# Mutations in a minibinder against a MerR family transcriptional regulator

The target is a MerR family transcriptional regulator from Arachidicoccus.

Target sequence: MDAEVDLISIPPDEELYKKQYYSISIVAKWFRVNNSLLRFWENEFKILKPKKNKKGDRFFRPEDVKNLQIIYYLLRQKKLTISGAIKHLKAHKENTEVNLQIIHSLNNFKSFLLELKTNTEK

Starting binder sequence: HSEEELIKKIYELTDELEELFKKFNVRIFLIKVSNREERREFKSLRELVEFILERYGNIEVRTFSGGYPFLLRKKKDGEIYIVEIELEPQ

All structures and binding outcomes described here are computational predictions, not measurements.

1. L13W and L17I place a large aromatic ring and a β-branched side chain in binder helix 1. Neither leucine has assignable contacts, because the starting design, the initial baseline, has no reliable placement on the target. The variant ranks lower. Its own placement is also uncertain, so contacts offer no explanation.

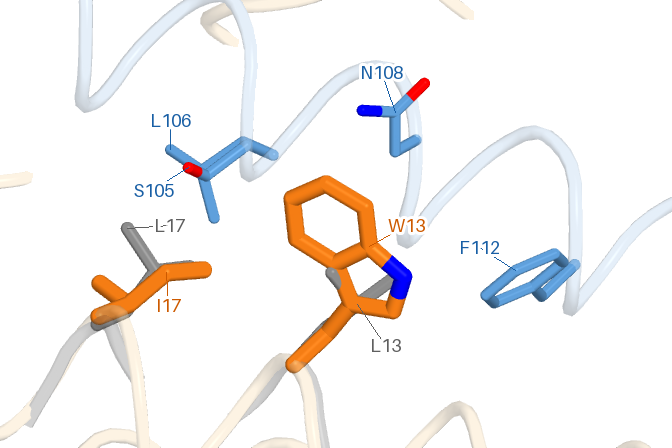
L13W and L17I near target S105, L106, N108 and F112, with the old binder overlaid on the new pose (old side chains gray, new orange, target residues blue). These views use one predicted model apiece and draw its polar contacts as dashes; the description keeps to bonds found in a majority of the models.

2. Y56F removes a hydroxyl from binder helix 2, and V61E adds a charge to strand 3; neither original residue has defined partners. The pair is predicted to be damaging. Docking remains unresolved, although glutamate generally suits a strand less well than valine.

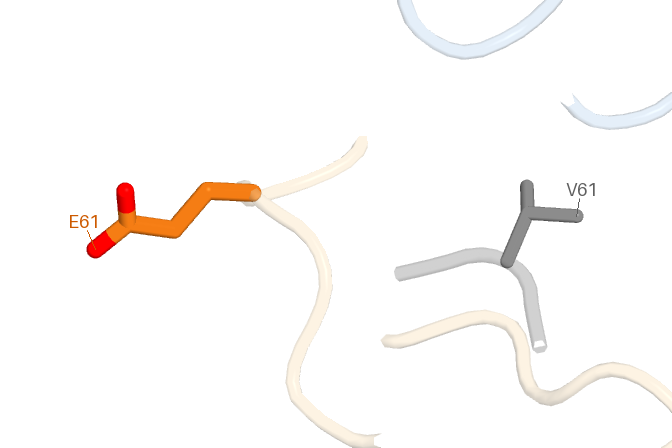
V61E, with the old binder overlaid on the new pose and no target residue close enough to draw.

3. E60D shortens an acidic side chain with no known partner in binder strand 3. It ranks below the baseline. No dependable contacts emerge, and since charge is conserved, reach or backbone preference may matter.

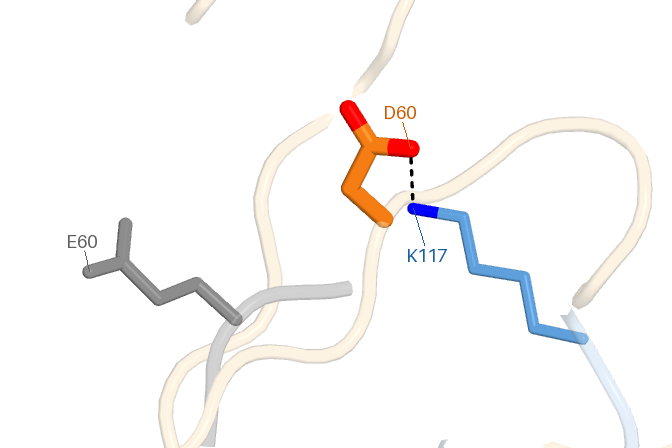
E60D near target K117, with the old binder overlaid on the new pose.

4. E16P in binder helix 1 accompanies F24M in strand 1, again at sites without established contacts. Together they are predicted to destabilize the complex. The binding mode stays unclear; proline, lacking a backbone amide hydrogen, may disrupt the helix.

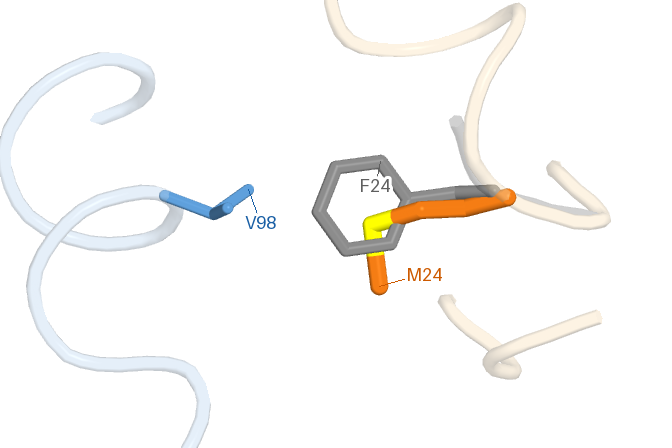
F24M near target V98, with the old binder overlaid on the new pose.

5. I10H and E16W in binder helix 1, with P69Y in a loop, substitute aromatic rings for residues whose partners are undefined. The combination ranks lower. There is still no trustworthy interface from which to infer a cause.

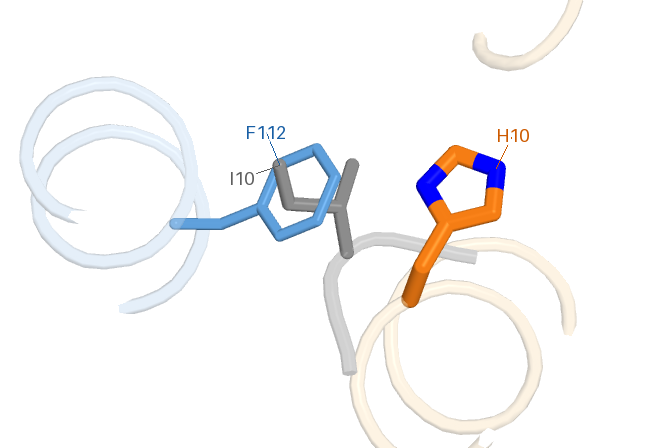
I10H near target F112, with the old binder overlaid on the new pose.

6. L17D makes a binder helix 1 position acidic, R36E reverses a loop charge, and V61A trims strand 3. The original contacts are unknown. The set is predicted to be damaging. Placement remains doubtful, but losing hydrophobic bulk could weaken the binder's fold.

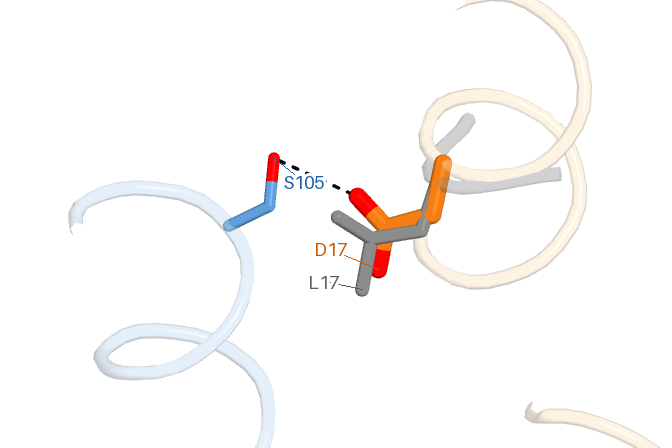
L17D near target S105, with the old binder overlaid on the new pose.

7. N58Y replaces a small amide in binder helix 2, without assigned contacts, with an aromatic ring. This variant ranks lower, and its uncertain docking leaves the reason open. The starting design remains the baseline.

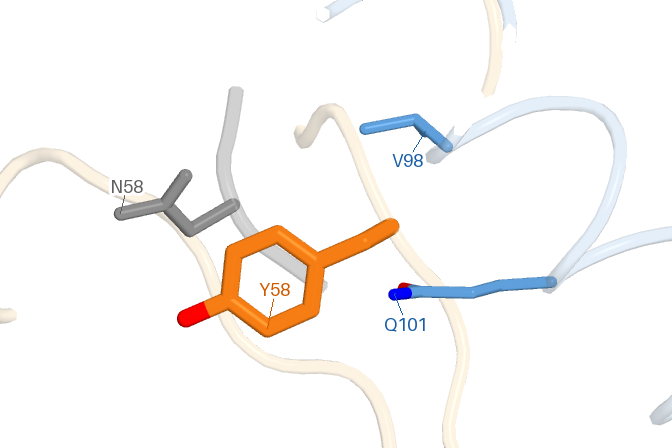
N58Y near target V98 and Q101, with the old binder overlaid on the new pose.

8. S2I adds hydrophobic bulk and E5D shortens an acid at the start of binder helix 1, where neither old residue has defined partners. The modelled interface improves greatly, and both mutations enter the baseline. I2 rests against target L74, K78, L80 and H88, while D5 forms a salt bridge with target K78. Isoleucine plausibly anchors the helix on a largely nonpolar patch that serine cannot cover, although the two contributions are not separated.

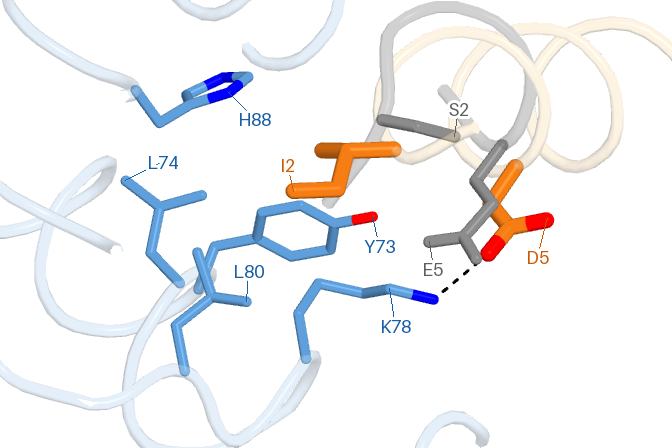
S2I and E5D near target Y73, L74, K78, L80 and H88, with the old binder overlaid on the new pose.

9. L17Y and L20F enlarge two leucines in binder helix 1. In the baseline, L17 contacts target L106, F109 and K110, and L20 meets target L113 and L114. The variant ranks far lower. It can no longer be placed reliably, suggesting that one or both rings crowd a surface suited to leucine.

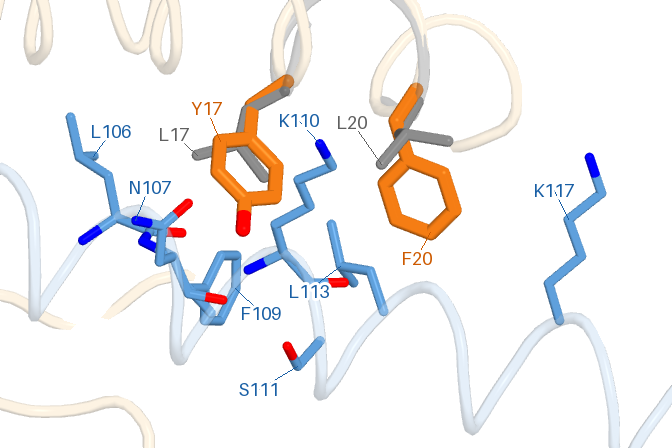
L17Y and L20F overlaid on the earlier design's pose, near target L106, F109, K110 and L113.

10. L6W alters a binder helix 1 residue nestled among target Y73, T96, N99, L100 and I103. The mutation is predicted to destabilize the complex severely. A defined binding mode is lost, probably because the indole is too large for this site.

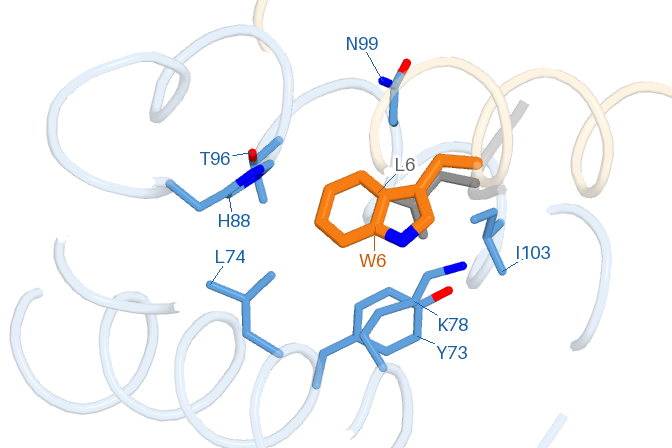
L6W with target Y73, T96, N99 and I103.

11. D5F, L6F and Y56F introduce phenylalanines into binder helices 1 and 2. Beforehand, D5 pairs with target K78, L6 fills the site just described, and Y56 contacts target N95 and V98 while hydrogen bonding to N99. The modelled interface deteriorates. F5 lies against target Q77 and K78 without a salt bridge, F6 no longer reaches target L100, and F56 lacks the hydrogen bond. Binder I2 and E3 also lose packing against target L74 and T96, respectively. Missing polar bonds and a disturbed helix fit could both contribute.

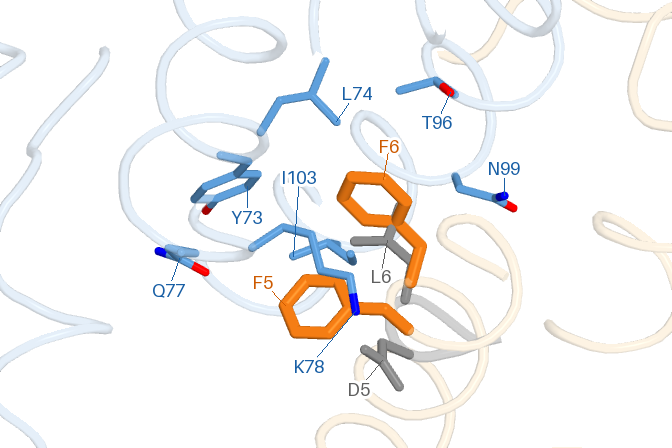
L6F and D5F with target Y73, Q77, K78, T96, N99 and I103.

12. K9E reverses the charge of a binder helix 1 residue that touches target I103. It is predicted to be advantageous and joins the baseline. E9 touches the same residue, so contacts do not explain the gain; longer-range electrostatics may contribute.

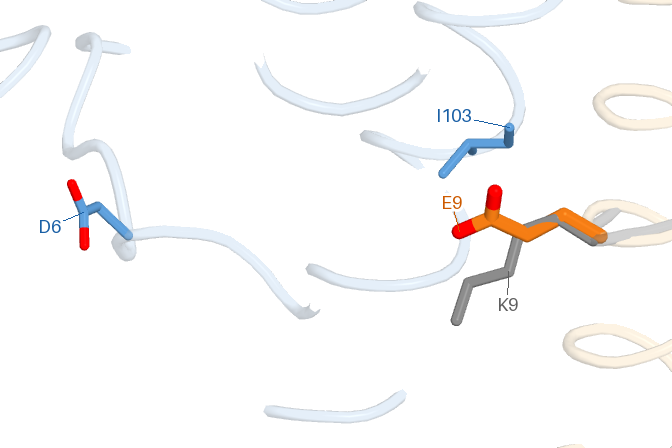
K9E with target D6 and I103.

13. I2A, E3P and D5E remodel the start of binder helix 1. I2 contacts target L74, L80 and H88, E3 hydrogen bonds to target H88, T96 and N99, and D5 pairs with target K78. The combination is predicted to be highly damaging. A2 and E5 make no persistent contacts, and P3 touches only target H92. Alanine probably covers too little surface, and proline cannot replace the carboxylate's hydrogen bonds. E5 keeps its charge, so the lost salt bridge may reflect its length or the neighboring mutations.

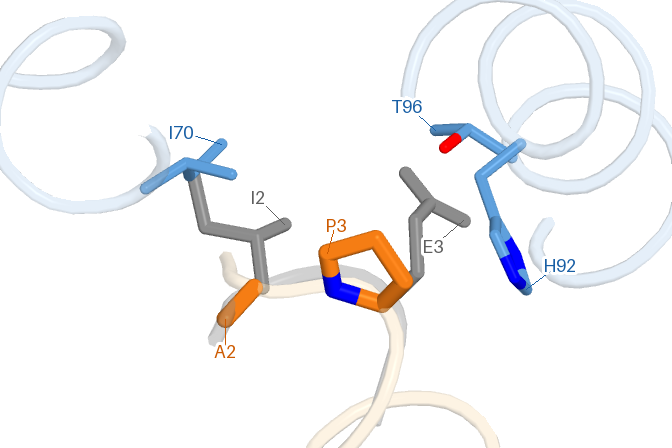
E3P and I2A near target I70, H92 and T96, with the old binder overlaid on the new pose.

14. V49A and L53R in binder helix 2 accompany F64L in a loop. V49 has no consistent partner, L53 grazes target N99 and I102, and F64 lies against target E14. The set is predicted to stabilize the complex and is carried forward. A49 brushes target I102, R53 packs against it and hydrogen bonds to target N99, and the L64 backbone bonds to target N108. Binder T63 gains backbone hydrogen bonds with target D13 and E14, binder K23 no longer lies near the like-charged target K117, and binder V61 loses contact with target I102. The added polar bonds may explain the gain, but no single mutation can be credited.

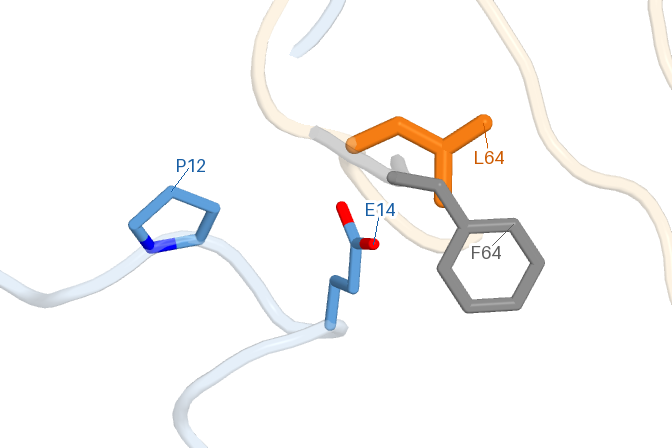
F64L with target P12 and E14.

15. Y56L removes an aromatic ring in binder helix 2 that now contacts target E94, N95 and V98. The variant ranks lower. L56 keeps these neighbors, while binder T63 trades hydrogen bonds to target D13 for others to Q101 and S105. Leucine may cover the surface less fully, or the loop rearrangement may be costly.

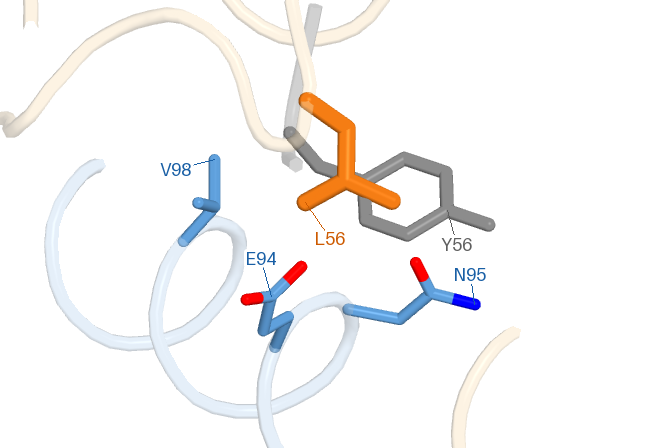
Y56L with target E94, N95 and V98.

16. G67Y adds a ring at a binder loop position that only skims target F109 and F112. The mutation is predicted to be tolerated, ranking about level with the baseline, and is not retained. Y67 lies against target F112 and L116, while binder T63 exchanges hydrogen bonds with target D13 and E14 for others with Q101 and S105. These gains and losses may offset one another.

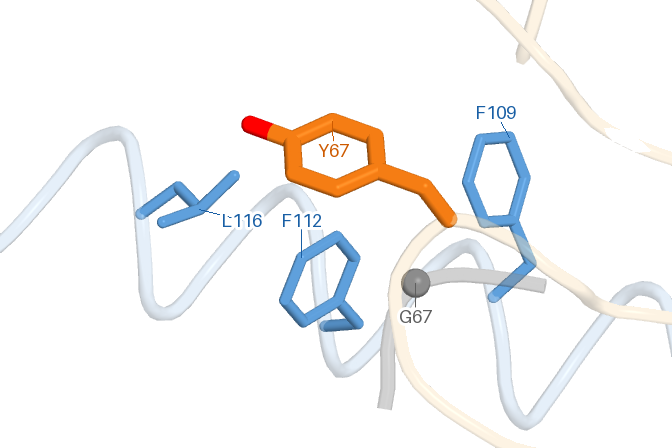
G67Y with target F109, F112 and L116.

The best design is variant 14, carrying S2I, E5D, K9E, V49A, L53R and F64L. It ranks far higher than the start and has a confidently predicted interface.

Final binder sequence: HIEEDLIKEIYELTDELEELFKKFNVRIFLIKVSNREERREFKSLRELAEFIRERYGNIEVRTLSGGYPFLLRKKKDGEIYIVEIELEPQ

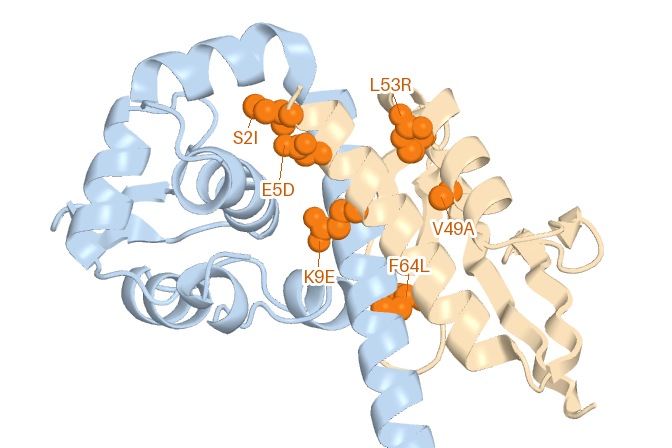
The final complex, with the target pale blue, the binder pale orange and side chains that differ from the start as orange spheres.

The predictions favor a binder whose first helix lays aliphatic side chains (L6, I10, L13, L17 and L20) along the target face containing I103, L106, F109 and L113. At the start of this helix, they favor hydrophobic I2 against target L74 and L80, acidic E3 bonding to target H88, T96 and N99, and acidic D5 paired with target K78. Glutamate is preferred to lysine at binder position 9.

In binder helix 2, the favored design offers a long hydrogen bond donor, R53, to target N99, and tyrosine at position 56 to target E94, N95 and V98. Binder loop residues 63 to 65 hydrogen bond to target D13, E14 and N108, largely through their backbone, while aromatic F70 covers target I102 and L106.

The predictions argue most directly against tryptophan at binder position 6 and, less strongly, leucine at 56. With the caveat that they come from combined mutations, they also disfavor aromatic rings at 17 and 20, a small residue at 2, proline within helix 1 and loss of the acid at 5.